# Fitting an antibody Fv to a bacterial lipoprotein

A tryptophan on one of the target's strands is the landmark of this site, with both antibody chains resting against it. The target is a lipoprotein from Gammaproteobacteria, possibly just one domain of it.

Target sequence: MKKLLAVCVIGLASFLSGCGDDGIYGSYVNKQYGVKLDVQKDVIKFRDSVFTVKEWDESKKPVYIARTQNKDLGSWTFKIEKVKQGVVYQGAVFEKD

Starting Fv: VH: QVQLVQSGAEVKKPGSSVKVSCKASGYTITNYGMSWVRQAPGQGLEWIGGILPLFGTTNYNAKFQGRVTITVDKSTTTAYMELSSLRSEDTAVYFCARNLIPDPDAPPDVWGQGTTVTVSS VL: DIQMTQSPSSLSASVGDRVTITCKASQSISDELAWYQQKPGKAPKFLIYAASNRASGVPDRFSGSGSGTDFTLTISSLQPEDFATYFCQQYYDFPLTFGQGTKLEIK

Here is the predicted structure of the unmutated complex.
Amino acid sequence: MKKLLAVCVIGLASFLSGCGDDGIYGSYVNKQYGVKLDVQKDVIKFRDSVFTVKEWDESKKPVYIARTQNKDLGSWTFKIEKVKQGVVYQGAVFEKD
Amino acid sequence: QVQLVQSGAEVKKPGSSVKVSCKASGYTITNYGMSWVRQAPGQGLEWIGGILPLFGTTNYNAKFQGRVTITVDKSTTTAYMELSSLRSEDTAVYFCARNLIPDPDAPPDVWGQGTTVTVSS
Amino acid sequence: DIQMTQSPSSLSASVGDRVTITCKASQSISDELAWYQQKPGKAPKFLIYAASNRASGVPDRFSGSGSGTDFTLTISSLQPEDFATYFCQQYYDFPLTFGQGTKLEIK
């Protein structure tokens, strides 16, 4: 699943493109709503769903693209943008936990 | 028990706007995405756009960009789709639908009953 | 935009027949494809997601297969209640797009 909406809607976060790569892996939380996003090499956990990572595409940093598989939903593509305070996903900021 | 109930049929003149409501019940609306889809008479289905109610973030089909606004009132669990500058080609049944997971591009799994909008002079 | 093309546009079949409807995407969409059933005057009913997973409550005579660009919906033993129009839908990329539909008429 491609998440082009988040890139198009969230122009404000684009100021930080080209940051050094200290990795995407980590536990993140949207503090306003308490929503968790856990990003690891082989698994992404978002809210209450678990996604097995099949492939990372890191060619478009600071955007990291993960092709994943979920037992209920099938294939799912995450587009996650690395920013200084954490990541942006679905137009929301998730801070490193 | 999951239910999406839409507002009634509307007849509109070209150039006006329509705002269709969609009342959600039987689930926590901030745990799912929502889509709006229309179907012209005798035609297929066309995705208009979607919203993530938790964050208020939207995605619109470029065909409707600039004419459509999708919103959610969390306190009343009601979504709205407003389409402006109506023309005869906008005559269709408009559906709201819950997305399978909280993502704007997840497939819709639960659909409202539809709202007929007729645009005629 | 990713174009979804269904074949055939309509078909007639008898109760008990095995029916296959195809859907072709204009580019690879992996397995990110759903199928819907729609009866006249009704909202679409969610049948299949991820190309092959049946939605809750869908009879097992409905099955889906495929990946990449070519997908099929199969009804293994057609029942009278299966008279409807069937739509495929990709959810790989925005905008979400539907096939033009296949009308299944029972002889």

Every structure and effect on binding here comes from a computer prediction, not a measurement. Numbering runs sequentially along each chain, with antibody residues marked VH or VL. Each step is compared with the parent sequence, meaning the best design so far.

## CDR-H3, CDR-L1 and the patch around target R47

Step 1 is VH P102->F + VL S30->D. The proline lies against target R47 and hydrogen-bonds through its backbone to Q90, while the serine grazes target R67 and S75. Swap in both and the Fv ends up a stronger predicted binder, so this becomes the parent sequence. The phenylalanine meets target F46 and R47, and the aspartate forms salt bridges with target K54 and R67. Aromatic packing and charge pairing could each contribute.

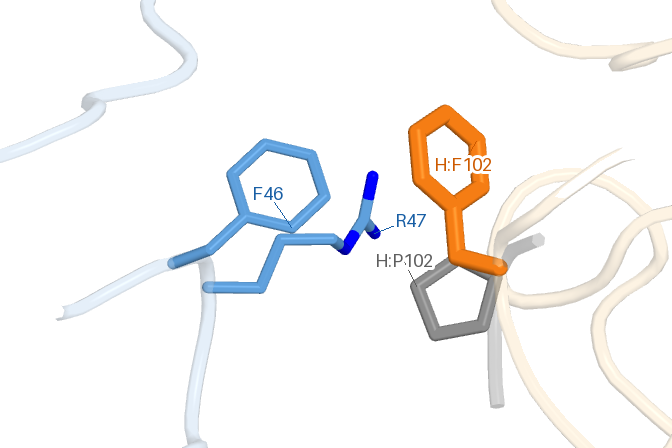
VH P102->F beside target F46 and R47, with the old side chain gray, the new one orange and target residues blue. Here and below, any dashes link polar atoms that lie close in one sampled model; the text follows the consensus of the predictions, so the two can differ.

Step 2 is VH L100->D + VL D31->L. The leucine brushes target L73, and the aspartate hydrogen-bonds to target S75. If this pair goes ahead, the parent sequence is predicted to be the better binder by far. The variant has no reliable pose. A charge near a hydrophobic residue and the removal of a hydrogen-bonding group are both plausible causes.

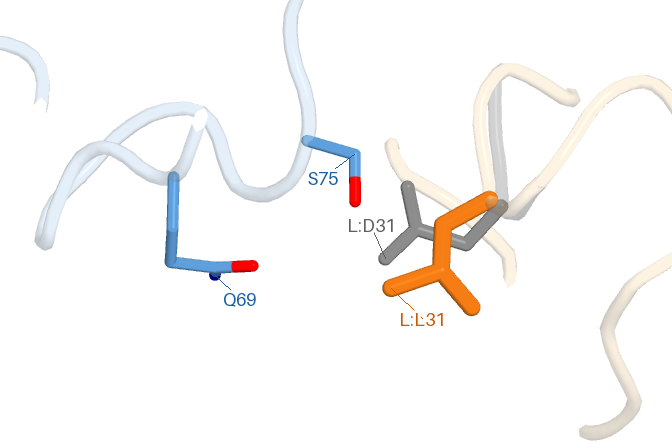
VL D31->L, laid onto the parent's pose, near target Q69 and S75.

Step 3, VH N31->Y, replaces an asparagine that hydrogen-bonds to target R47. What it does to predicted binding is weaken it. The tyrosine leans on that arginine instead, apparently a poor trade for the polar contact.

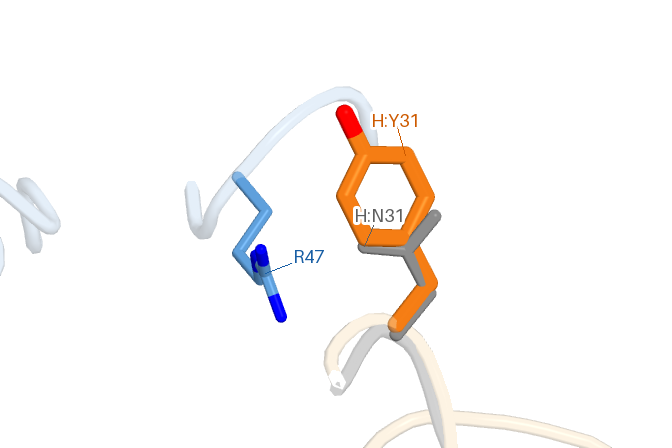
VH N31->Y next to target R47.

Step 4 is VH F102->H + VL E32->W. The phenylalanine touches target F46 and R47. The glutamate lies along target S75 and W76, the landmark tryptophan, and hydrogen-bonds to the backbone and side chain of target T77. So here's the deal with this variant: it is predicted to bind worse. The histidine bonds to target Q90, and the new tryptophan contacts target W76 and T77 without hydrogen bonds. VH P104 also leaves target Q90, and VL D31 loses its bond to the target S75 backbone. Either mutation could be responsible.

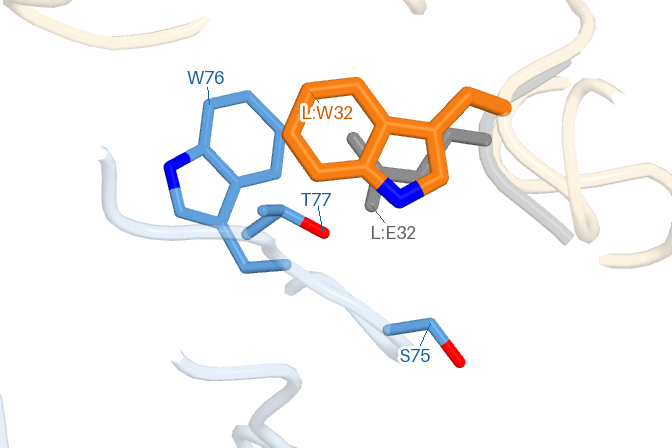
VL E32->W with target S75, W76 and T77.

Step 5, VL E32->K, changes only that glutamate, the partner of target T77. The variant is expected to bind worse. Lysine keeps the packing and the bond to the threonine's side chain, but not the one to its backbone. That spot probably wants a hydrogen-bond acceptor, which lysine's side chain cannot supply.

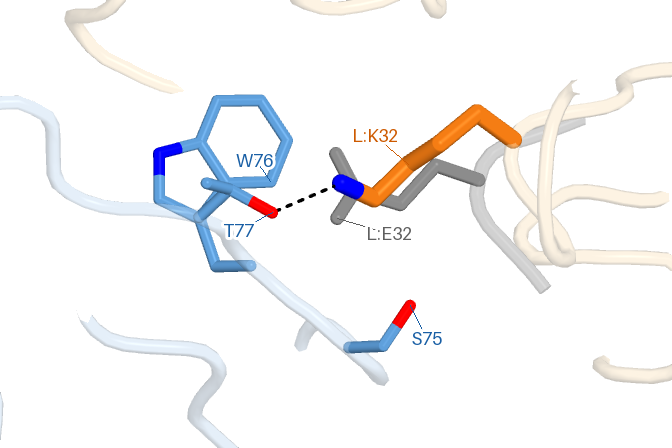
VL E32->K with target S75, W76 and T77.

## Around target L73 and W76, and out to CDR-H2

Step 6, VH L100->A, trims the leucine that skims target L73. Swap in alanine and the Fv ends up a weaker predicted binder, with no dependable pose. So faint a contact doesn't explain this, though the leucine may help shape CDR-H3.

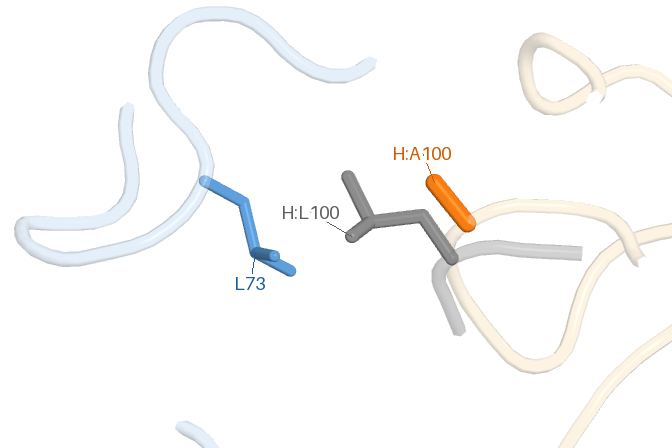
VH L100->A near target L73.

Step 7 is VH I101->G + VL D30->S. The isoleucine nestles against target L73 and W76, and the aspartate pairs with target K54 and R67. If these go ahead, the parent sequence is expected to remain the better binder. Glycine makes no lasting contact, and serine offers only a hydrogen bond to target R67. VL Y91 comes off target W76, and VL D31 loses its bond to the target S75 backbone. Lost packing and lost charge may both matter.

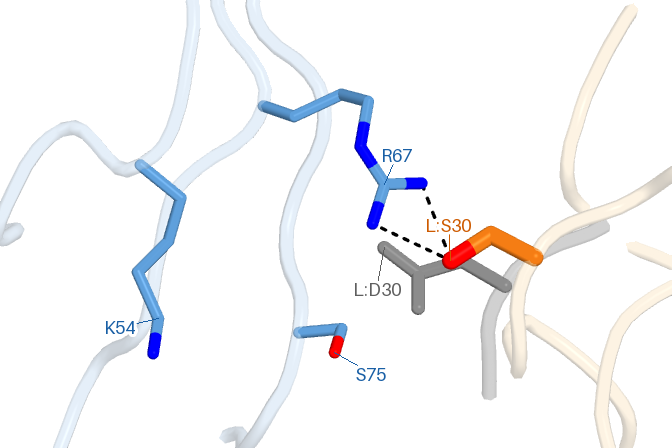
VL D30->S with target K54, R67 and S75.

Step 8 is VH I101->M + VL Y49->H, changing the same isoleucine and a framework tyrosine that hydrogen-bonds to the backbone of target D72. What the pair does to computed binding is weaken it. The pose is too uncertain to read contacts from. Flexible methionine may fit less snugly, or the shorter histidine may not reach.

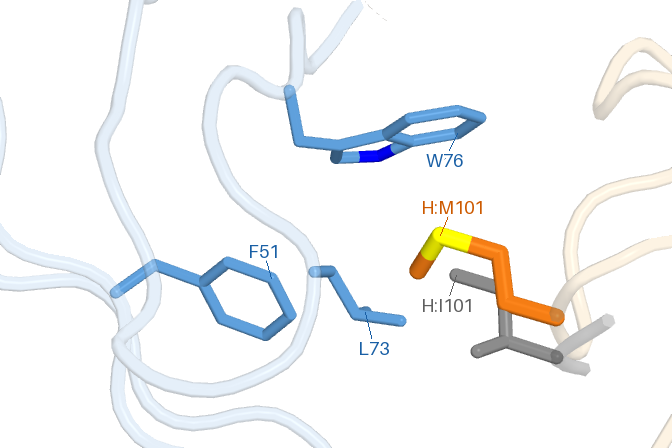
VH I101->M among target F51, L73 and W76.

Step 9 is VH L54->W + VL D93->W. The leucine rests on target Y33 and bonds to it through its backbone, while the aspartate forms a salt bridge with target K79. Here's the deal with this one: predicted binding is far worse. No trustworthy pose emerges, so crowding by the large rings and loss of the charge pair are only guesses.

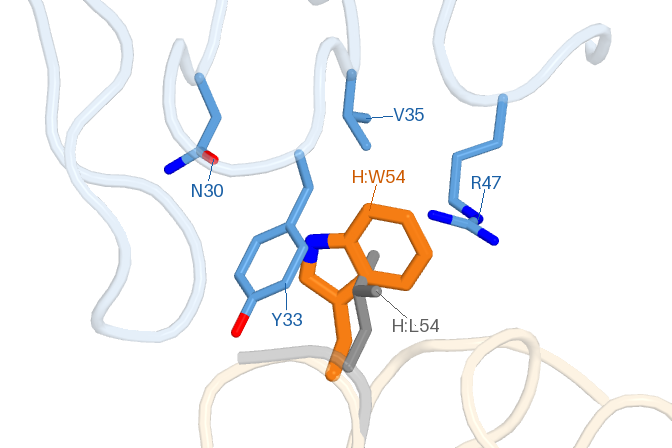
VH L54->W with target N30, Y33, V35 and R47.

Step 10, VL Y91->L, replaces a tyrosine sitting against target W76. The variant is modelled to bind worse. Leucine makes no consistent contact, which suggests it takes the aromatic ring's reach to meet the tryptophan.

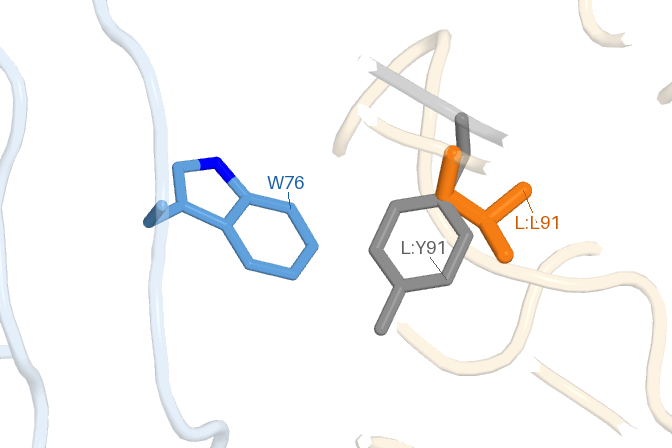
VL Y91->L beside target W76.

## The middle of CDR-H3 and the acidic stretch of CDR-L1

Step 11 is VH D103->S. The aspartate touches target W76 and hydrogen-bonds to target Y89 and Q90. Swap in serine and the Fv ends up a stronger predicted binder, and the new parent sequence. Serine keeps the contacts with target W76 and Q90 but not Y89, and VH D105 now settles against the tryptophan too. A smaller, neutral residue may let this acidic loop sit more comfortably.

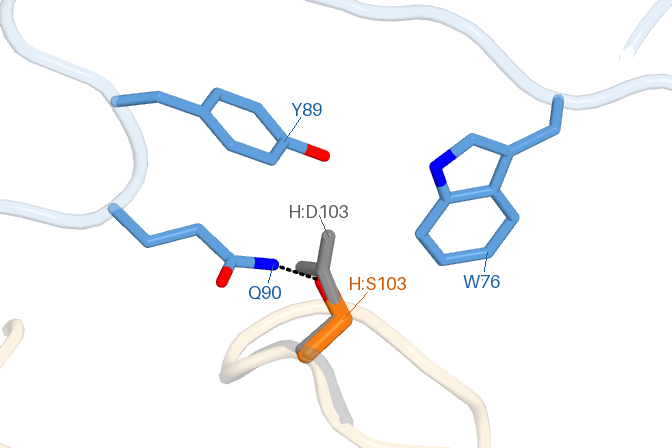
VH D103->S with target W76, Y89 and Q90.

Step 12, VL E32->A, shortens the glutamate spanning target S75, W76 and T77. If it goes ahead, the parent sequence is predicted to stay the better binder. Alanine only just reaches target S75. VH L100 gains packing with target L73, but VH S103 loses its bond to target Q90 and VL D31 its packing with target S75. As with tryptophan and lysine, the bond to the target T77 backbone is gone, a likely common cause.

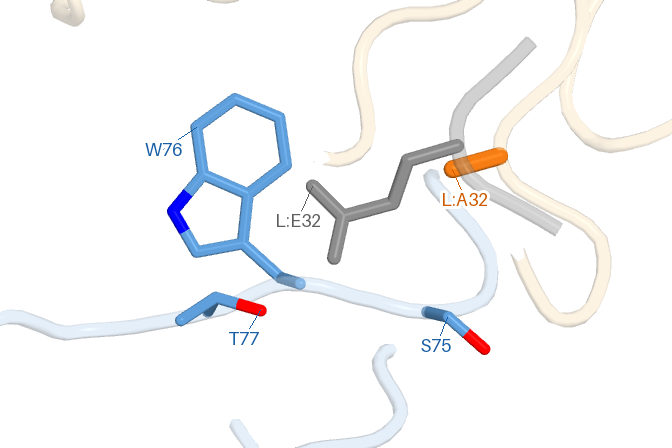
VL E32->A with target S75, W76 and T77.

Step 13 is VL D30->S alone. In this parent, the aspartate pairs with target R67 and touches S75. What the reversion does to predicted binding is weaken it. Serine hardly meets the arginine, VL D31 loses part of its hold on target S75, and VH D105 leaves target W76, although VL Y92 gains a backbone bond to target K79. This isolates the aspartate's value, which probably lies in its charge.

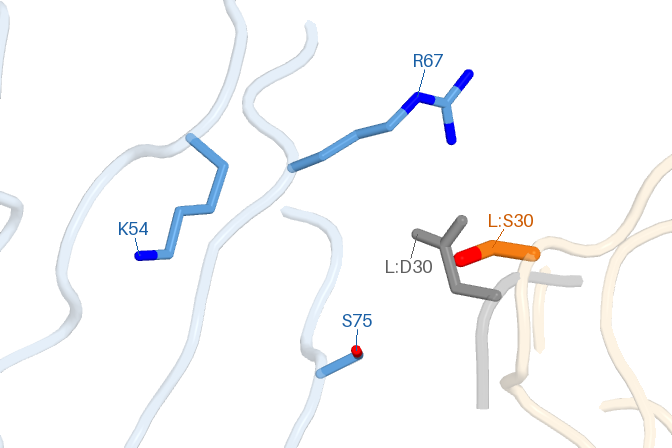
VL D30->S near target K54, R67 and S75.

## The target loops at Q90 and Y33

Step 14, VH P104->W, replaces a proline resting on target Q90. So here's the deal with this variant: it is predicted to bind far better, and it becomes the parent sequence. Tryptophan covers target Q90 and G91 and bonds to that glutamine through its backbone, while VH F102 gives up a backbone bond to it. The gain plausibly comes from the broad ring and a backbone NH, which proline lacks.

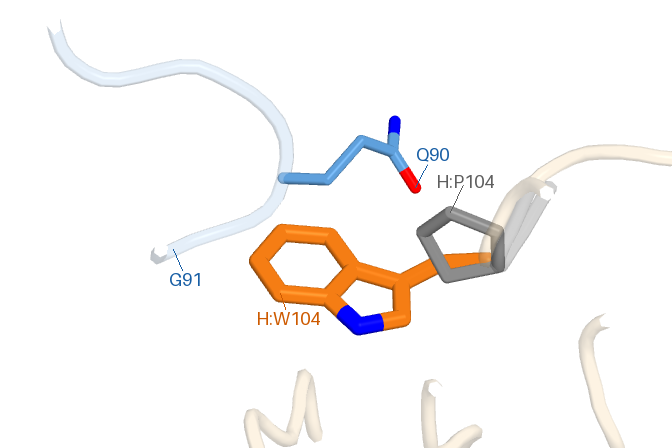
VH P104->W beside target Q90 and G91.

Step 15 is VH L54->W + VL A50->V. The leucine has its packing and backbone bond with target Y33, and the alanine lightly touches target L73 and G74. The variant is predicted to bind far worse. Tryptophan spreads over target Y33, V35 and R47 without that bond, and valine merely grazes target L73 and S75.

VH T30 gains a backbone bond to target R47, but VH K74 loses its bond to target Y33. VH D105 and VL E32 also stop packing with target W76 and S75, respectively. Both variants containing VH W54 fare badly, hinting that its bulk shifts the interface, but neither tests it alone.

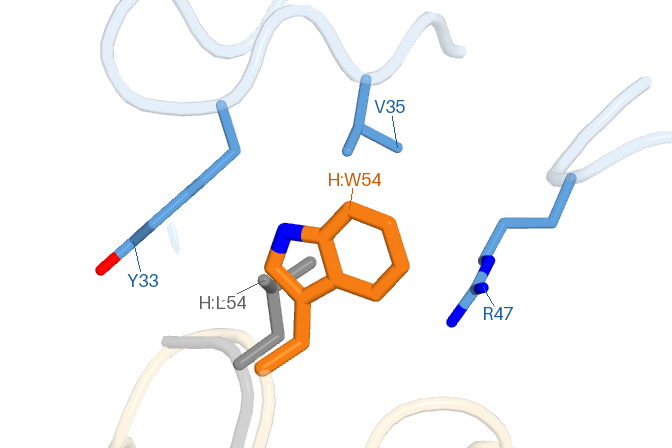
VH L54->W with target Y33, V35 and R47.

## What this target wants

The best design comes from step 14. It carries VH P102->F + VH D103->S + VH P104->W + VL S30->D and is predicted to bind far better than the start, with a confidently modelled interface.

Final Fv: VH: QVQLVQSGAEVKKPGSSVKVSCKASGYTITNYGMSWVRQAPGQGLEWIGGILPLFGTTNYNAKFQGRVTITVDKSTTTAYMELSSLRSEDTAVYFCARNLIFSWDAPPDVWGQGTTVTVSS VL: DIQMTQSPSSLSASVGDRVTITCKASQSIDDELAWYQQKPGKAPKFLIYAASNRASGVPDRFSGSGSGTDFTLTISSLQPEDFATYFCQQYYDFPLTFGQGTKLEIK

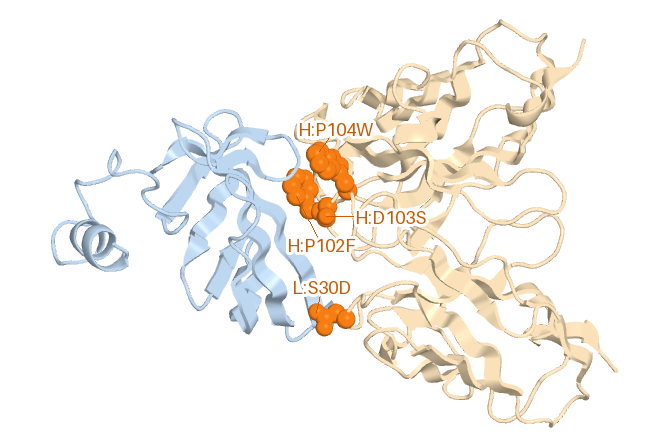
The whole final complex, target pale blue and binder pale orange, with side chains that differ from the start as orange spheres.

The predictions favor surrounding target W76 with a branched hydrophobe at VH 101, an aromatic at VL 91 and a small, neutral polar residue at VH 103, joined by VH D105 and A106. They favor tryptophan at VH 104 over target Q90 and G91. VH F102 covers target F46 and R47, though its contribution is never isolated. In CDR-H2, the unvaried VH F55 sits among target N30, Y33, V35, A92 and F94.

On VL, the preference is for acidic side chains: D30 facing target K54 and R67, and E32 bonding to target T77. VL D31 at target S75 and VL D93 at target K79 fit the pattern, on evidence from paired mutations only. VH 31 does better with asparagine hydrogen-bonding to target R47 than with tyrosine.

The predictions argue against removing those acids, shrinking VH L100 or VL Y91 and, less certainly, replacing VH I101 or putting tryptophan at VH 54.